Researcher: The target is a bacterial DUF985 domain-containing protein: MLPMENISKIIEALGLIRHPEEGGFFRETYRSGESLPKSSLPGRYPSARSLGTAIYYLLDAHSCSALHRLRTDEIFHFYAGDPVVMLLLHPGGASERVRLGSRFLEGEHPQFVVPRGVWFGACLDEGGAWALMGTTMAPGFEYEDYENADIDSLAQAYPAEEELIRRLSLRSESREQ

The starting minibinder is: GLRERAAEYRRQPQSVHDQLEAIRASPDPKSPAARAEHARLLKLFAELQQQMNKVLQEIARQQ

Predicted complex (target, then binder):
Amino acid sequence: MLPMENISKIIEALGLIRHPEEGGFFRETYRSGESLPKSSLPGRYPSARSLGTAIYYLLDAHSCSALHRLRTDEIFHFYAGDPVVMLLLHPGGASERVRLGSRFLEGEHPQFVVPRGVWFGACLDEGGAWALMGTTMAPGFEYEDYENADIDSLAQAYPAEEELIRRLSLRSESREQ
Amino acid sequence: GLRERAAEYRRQPQSVHDQLEAIRASPDPKSPAARAEHARLLKLFAELQQQMNKVLQEIARQQ
């Protein structure tokens, strides 16, 4: 069975679409109908937010979650597929790599919180074909909360991770003409 | 069928995605005009995704 055939079936079954900013495929499956006004949110929020949101998120071998940071904590939930390597670039210069996956007795995280303000990105581990995850956010996601990385700046600030930082970008492989 | 209807409602946000890719591939994607259009398209994408989800939920309830 070819990995591409399974990916197409997953996309169809879950109603996934290409992510507009990050890469990969997703669908927002939940958005609370209840909101908090700006005055009831921490000061960093510029406007009202839903109480919470959830998505499906799928990566394949040809895509990544490009480096970005969010105004809100994001909880990743691993559902199925191959392990995912996530890079976190902490304020102050520290970096770490974590593995998302189902093998929690072997150090994989089936659930992992990316703290707000941390630059992060993700791709399949070597040899992986696909990974299906979900993410939840509280308060809910708005594109105002999403900041794309300046790849050159991050590579300079975190030189030990330069190779992975450059891999976790929206450099279009279709531009390899 | 219902799967065909779901695929139809996915096309609207996919079209906006293609327009976002076009901006990123344009000669000057960081210009003020390109950035303004990018922001407009992200807002539109979010609205279309919400419409798609409502339709998908309605279709699922009718099964």

All structures and binding outcomes here are computed from modelled complexes, not measured.

Would E21D hurt how this binder sticks to the target?

Modeller: No, it likely has no real effect. Neither glutamate nor the shorter aspartate makes a steady target contact from this spot on the binder's first helix. Glu21 stays.

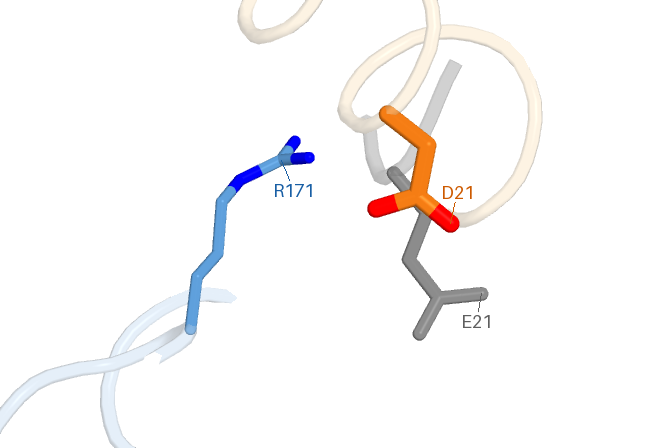
E21D near target Arg171, with the old side chain gray, the new one orange and target residues blue. Only one of the repeated predictions is pictured each time, with dashes for its possible hydrogen bonds; the text counts only contacts that most of the models share.

Researcher: Characterise the binding outcome of L20H.

Modeller: Severely impaired binding is predicted. Leu20, on the binder's first helix, rests against target Pro20, whereas the histidine variant cannot be placed with confidence. A polar ring may suit that nonpolar contact poorly, so Leu20 stays.

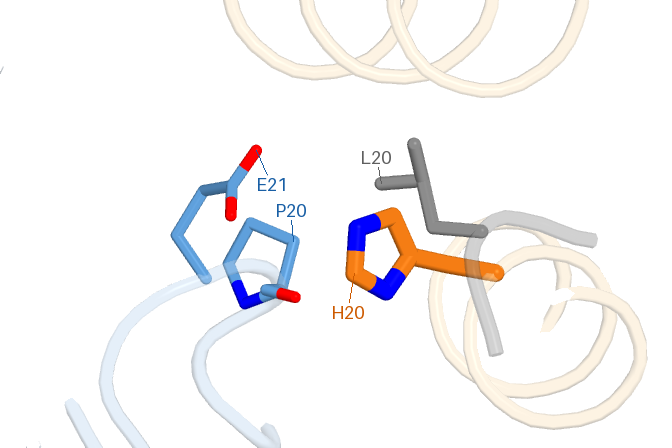
L20H with target Pro20 and Glu21.

Researcher: Will the target be bound less tightly after L56F?

Modeller: No, about equally tightly in the prediction. Leu56, on the binder's second helix, lies against target Arg27. Phenylalanine keeps that contact and reaches target Gly15 too, without apparent benefit, so it is not adopted.

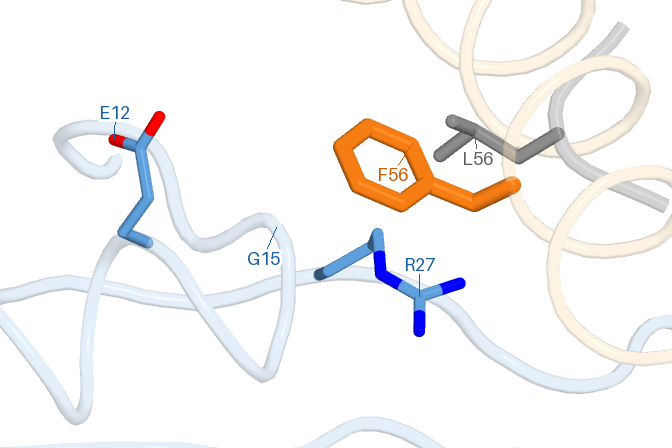
L56F with target Glu12, Gly15 and Arg27.

Researcher: Does F45Y compromise recognition of the target?

Modeller: No, predicted recognition is essentially unaffected. Both rings pack from the second helix against target Ile17, Pro20 and Phe26. Tyrosine adds a hydrogen bond to the backbone of target Arg18, and binder His17 gains one to that of target His19. But binder Arg10 loses its salt bridge to target Glu12, perhaps offsetting these gains. Phe45 stays.

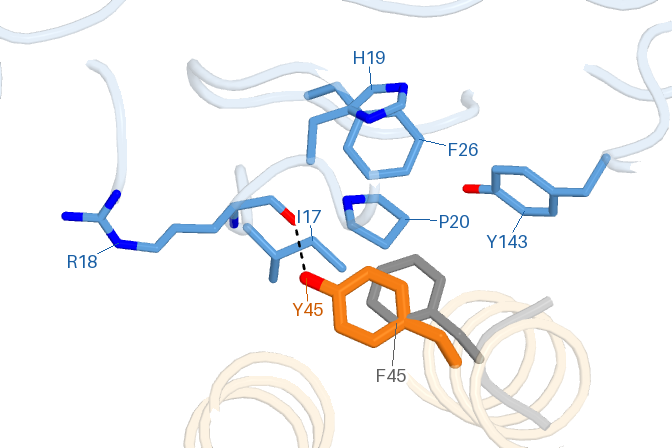
F45Y with target Ile17, Arg18, His19, Pro20, Phe26 and Tyr143.

Researcher: Is the M52Y variant a weaker or stronger partner for the target?

Modeller: Stronger, the prediction suggests. Met52, on the binder's second helix, touches target Ile17 and Arg27. Tyrosine keeps both, and also packs against target Gly15 and hydrogen-bonds to its backbone, although binder Arg10 loses touch with that glycine. A broad ring with a polar tip seems to suit this mix of nonpolar surface and exposed backbone. This becomes the current lead.

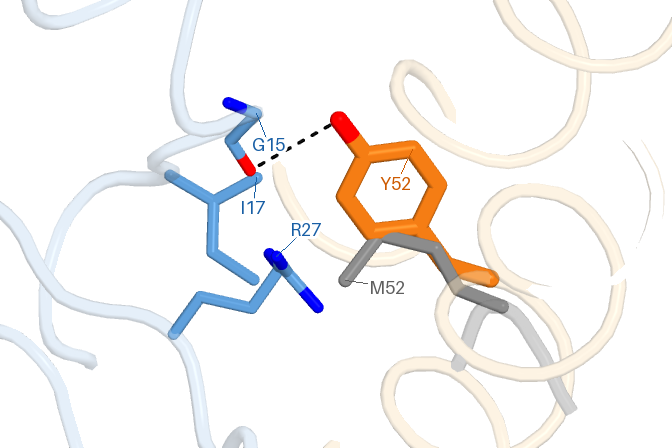
M52Y with target Gly15, Ile17 and Arg27.

Researcher: Would Y52R hurt how the current lead sticks?

Modeller: Yes, it's predicted to hurt. Arginine preserves the hydrogen bond to target Gly15, but gives up the ring's packing and puts positive charge near target Arg27. The hydrogen bond alone appears insufficient, so Tyr52 stays.

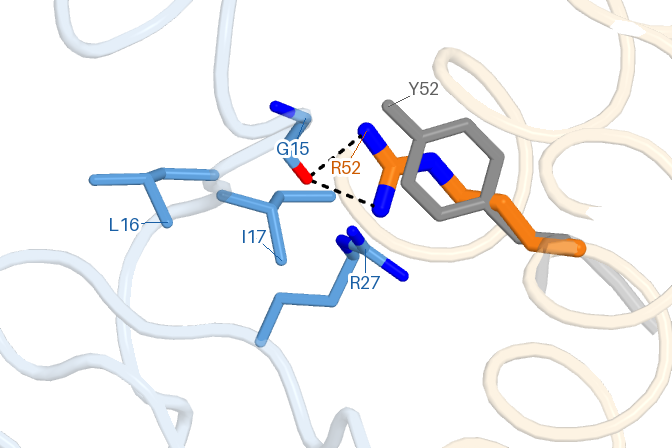
Y52R with target Gly15, Leu16, Ile17 and Arg27.

Researcher: What is the binding outcome of L42M?

Modeller: Impaired binding, as modelled. Both side chains reach from the second helix to target Pro20, Glu21 and Tyr143, so the local contacts don't explain it. Farther along, binder Asn53 loses its hydrogen bond to target Arg27, which may contribute. Leu42 stays.

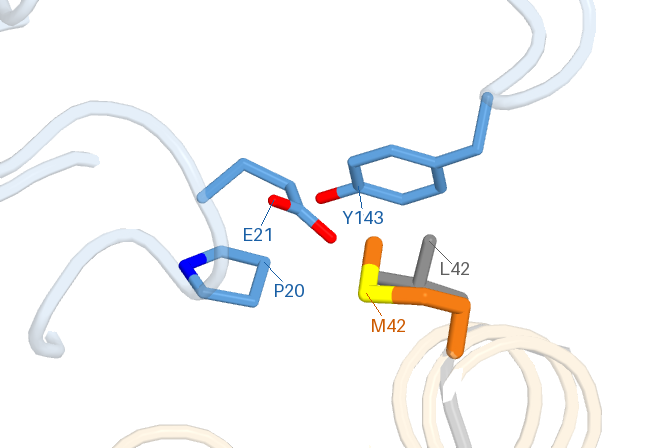
L42M with target Pro20, Glu21 and Tyr143.

Researcher: Will the target be held less tightly after N53R?

Modeller: No, more tightly, according to the prediction. Asn53, on the binder's second helix, hydrogen-bonds to target Arg27 and the backbone of target Glu28. Arginine trades those bonds for packing along the target strand from Glu28 to Arg31 and a salt bridge with Glu28, which apparently outweigh the like charge of Arg31.

Elsewhere, binder Gln49 gains a hydrogen bond to target Tyr143, while binder Arg10 bonds to the backbone of target Ile11 and again touches target Gly15. The current lead now carries M52Y+N53R.

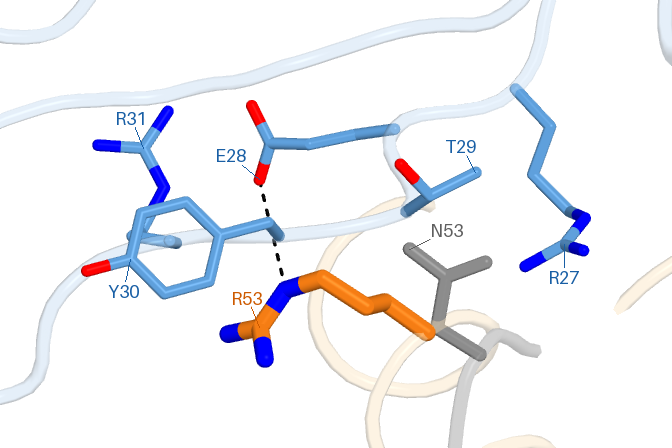
N53R with target Arg27, Glu28, Thr29, Tyr30 and Arg31.

Researcher: On this background, does E21D compromise recognition?

Modeller: Yes, predicted recognition is compromised. Binder Glu21 only grazes target Arg175, and aspartate has no steady partner. Among several shifts elsewhere, binder Gln49 loses contact with target Tyr143 and binder Pro13 with target Ile17, so the cost may be indirect. Glu21 stays.

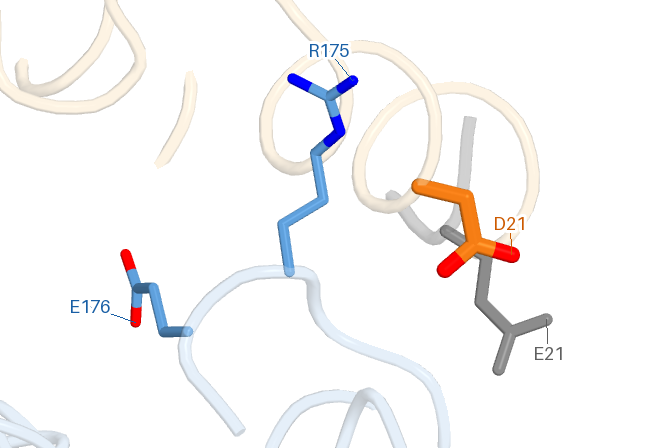
E21D with target Arg175 and Glu176.

Researcher: Does Q49E make a weaker or stronger partner?

Modeller: Weaker, it appears from the model. Gln49, on the binder's second helix, packs against target Phe26 and Tyr143 and hydrogen-bonds to the latter. Glutamate retains only Phe26 and brings negative charge close to target Glu28. The lost bond and the repulsion could both matter, and Gln49 stays.

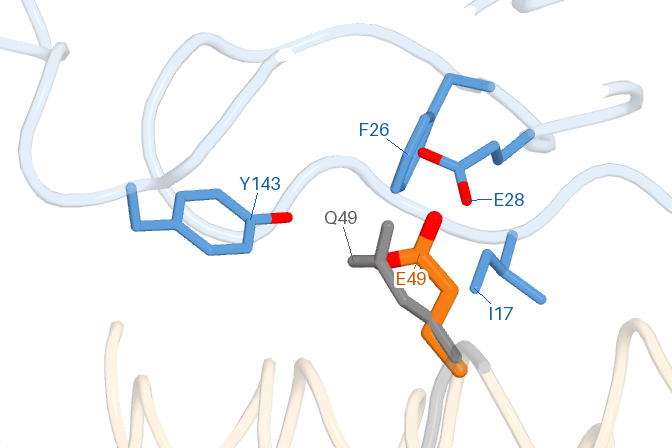
Q49E with target Ile17, Phe26, Glu28 and Tyr143.

Researcher: Would L56M hurt the binder's grip?

Modeller: No, it's actually predicted to help. Leucine and methionine both lie against target Arg27, so the contacts offer no clear reason. The flexible, unbranched chain may fit more comfortably along the arginine. Met56 joins Tyr52 and Arg53 in the current lead.

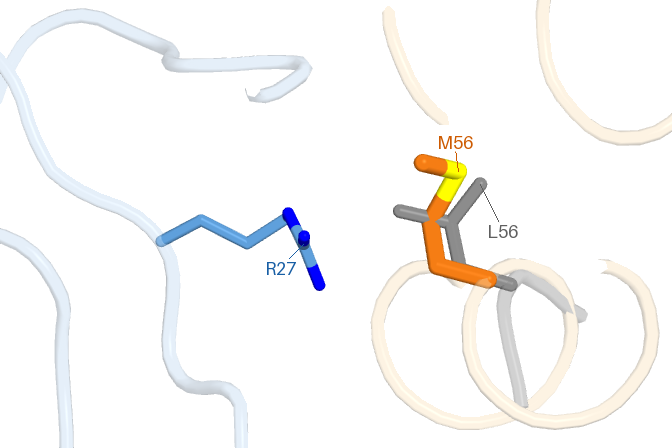
L56M with target Arg27.

Researcher: Characterise the binding outcome of H17K.

Modeller: Binding is predicted to be impaired. His17, on the binder's first helix, leans on target Arg18. Lysine does too, and also packs against target His19 and Pro20 and hydrogen-bonds to their backbones, while salt bridges appear elsewhere. These added contacts don't account for the decline, though pinning down a flexible lysine may carry a cost. His17 stays.

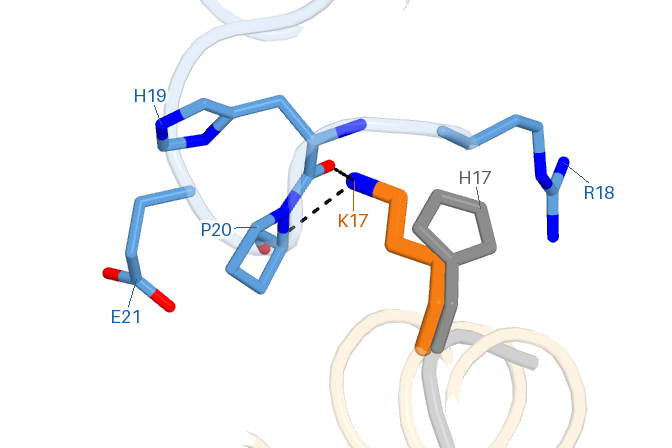
H17K with target Arg18, His19, Pro20 and Glu21.

Researcher: With Met56 in place, is the target bound less tightly after E21D?

Modeller: Yes, far less tightly in the prediction. Binder Glu21 has no steady contact, and aspartate merely brushes target Arg18. Despite some gains elsewhere, binder Arg10 loses its bonds to the backbones of target Ile11 and Leu16, and binder Gln14 leaves target Ile17. Aspartate favors helices less than glutamate and might unsettle the first helix, but why its effect varies so much with background is unclear. Glu21 stays.

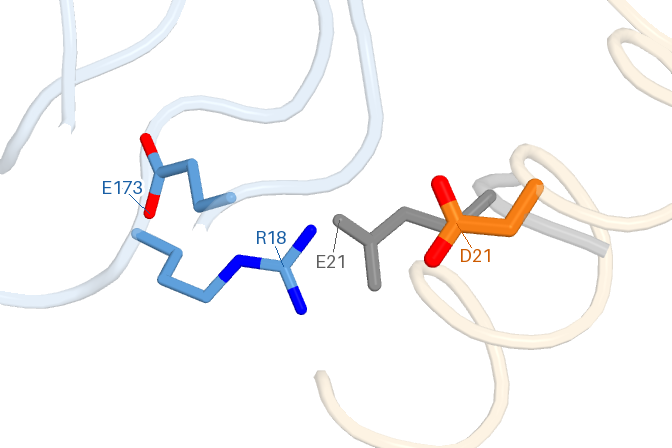
E21D with target Arg18 and Glu173.

Researcher: Does Q49M compromise recognition of the target?

Modeller: Yes, modelled recognition suffers. Methionine keeps target Phe26 and adds packing against target Ile17 and Arg27, but drops glutamine's hydrogen bond to target Tyr143. Binder Leu20 also loses touch with target Pro20. Extra nonpolar contact seems a poor substitute for that bond, so Gln49 stays.

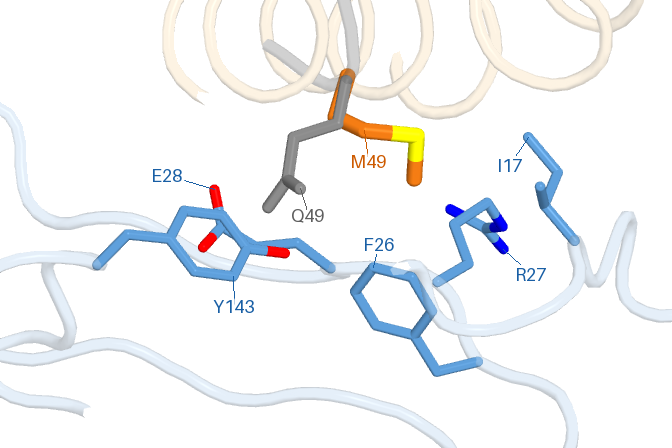
Q49M with target Ile17, Phe26, Arg27, Glu28 and Tyr143.

Researcher: Is the F45V variant a weaker or stronger partner?

Modeller: Much weaker, the model suggests. In the current lead, binder Phe45 spans target Ile17, Pro20, Phe26 and Tyr143, while valine reaches only Pro20. Binder Arg53 also loses contact with target Tyr30. Since tyrosine was tolerated earlier, this hydrophobic patch probably needs a large ring to cover it. Phe45 stays.

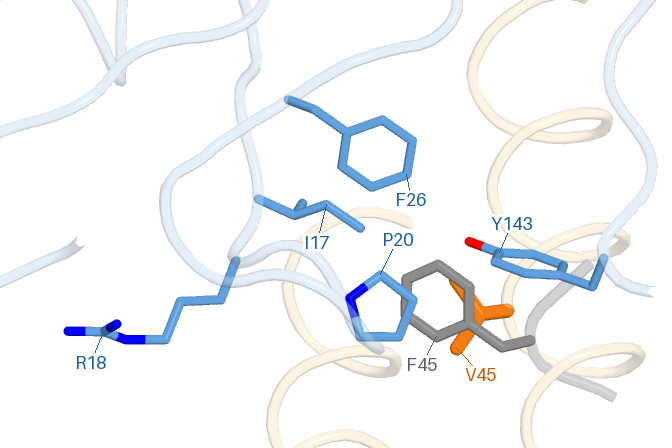
F45V with target Ile17, Arg18, Pro20, Phe26 and Tyr143.

Researcher: Would Q49K hurt how the binder sticks?

Modeller: Yes, it's predicted to hurt badly. Lysine keeps target Phe26 and forms a salt bridge with target Glu28, but sits near the positive target Arg31, and binder Arg10 loses some of its hold. Like glutamate and methionine, it forfeits the hydrogen bond to target Tyr143, which suggests that bond matters. Gln49 stays.

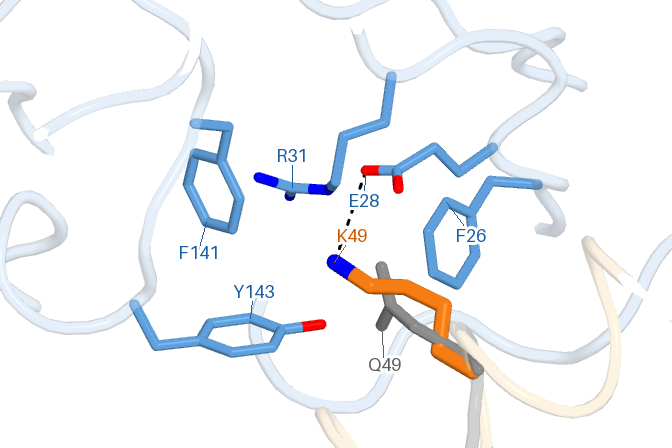
Q49K with target Phe26, Glu28, Arg31, Phe141 and Tyr143.

Researcher: What is the binding outcome of R10G?

Modeller: Greatly impaired binding is predicted. From the binder's first helix, Arg10 forms a salt bridge with target Glu12, hydrogen-bonds to the backbones of target Ile11 and Leu16, and packs against target Gly15 and Ile17. Glycine leaves only a faint touch on Ile17, probably removing an anchor, and may also loosen the helix. Arg10 stays.

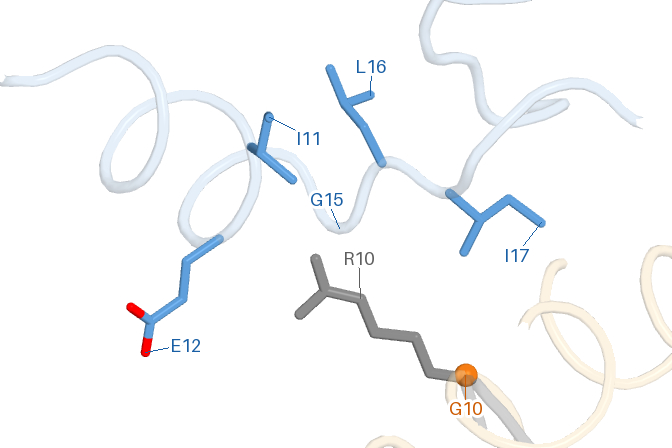
R10G with target Ile11, Glu12, Gly15, Leu16 and Ile17.

Researcher: Will the target be bound less tightly after P13I?

Modeller: No, about as tightly, by prediction. Both residues touch target Ile17 from the first helix. Binder Arg10 loses its bond to target Ile11, its salt bridge with Glu12 and its packing on Gly15, so these particular contacts are not always decisive. With no gain, Pro13 stays.

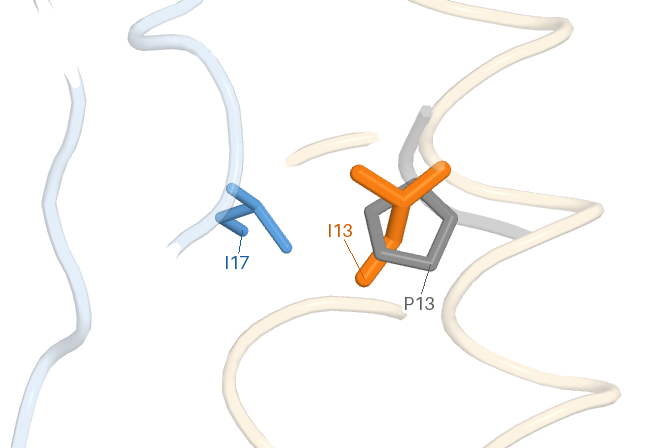
P13I with target Ile17.

Researcher: Does Y52K compromise recognition of the target?

Modeller: Yes, predicted recognition is severely compromised. Tyrosine engages target Gly15, Ile17 and Arg27, whereas lysine makes no steady contact, and binder Arg10 sheds some contacts too. As with arginine, a positive chain beside target Arg27 seems a poor replacement for the ring. Tyr52 stays.

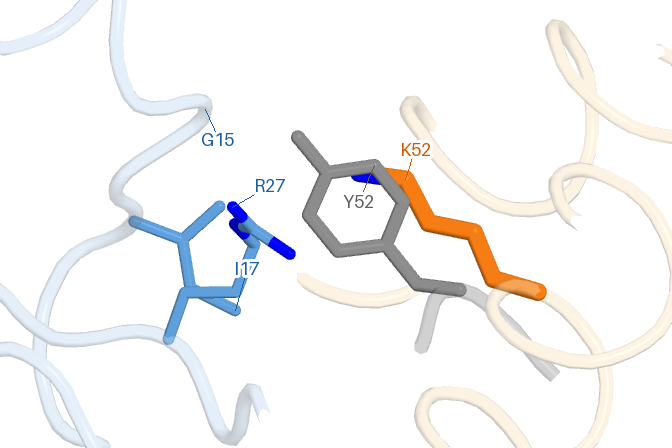
Y52K with target Gly15, Ile17 and Arg27.

Researcher: Which design comes out best overall?

Modeller: The one carrying M52Y+N53R+L56M, which has a confidently modelled interface and is predicted to bind far better than the start.

Its sequence is: GLRERAAEYRRQPQSVHDQLEAIRASPDPKSPAARAEHARLLKLFAELQQQYRKVMQEIARQQ

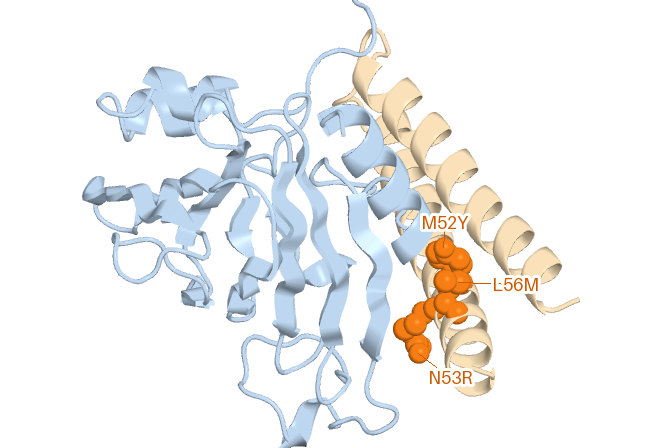
The whole final complex, with the target pale blue, the binder pale orange and side chains that differ from the start as orange spheres.

Researcher: What does this target want from a binder?

Modeller: On the binder's second helix, the predictions favor a large aromatic at 45 over the target's Ile17, Pro20, Phe26 and Tyr143 patch, flanked by leucine at 42 and a glutamine at 49 that can bond to target Tyr143. They favor tyrosine at 52 to combine packing with a backbone hydrogen bond, arginine at 53 to pair with target Glu28, and methionine at 56 against target Arg27.

On the first helix, they favor keeping Arg10 by target Glu12, His17 against target Arg18, nonpolar Leu20 on target Pro20, and glutamate over aspartate at 21. Position 13 accepts proline or isoleucine.

The predictions argue against shrinking 10 or 45, placing positive charge at 52 or either charge at 49, and assuming that more contacts mean tighter predicted binding.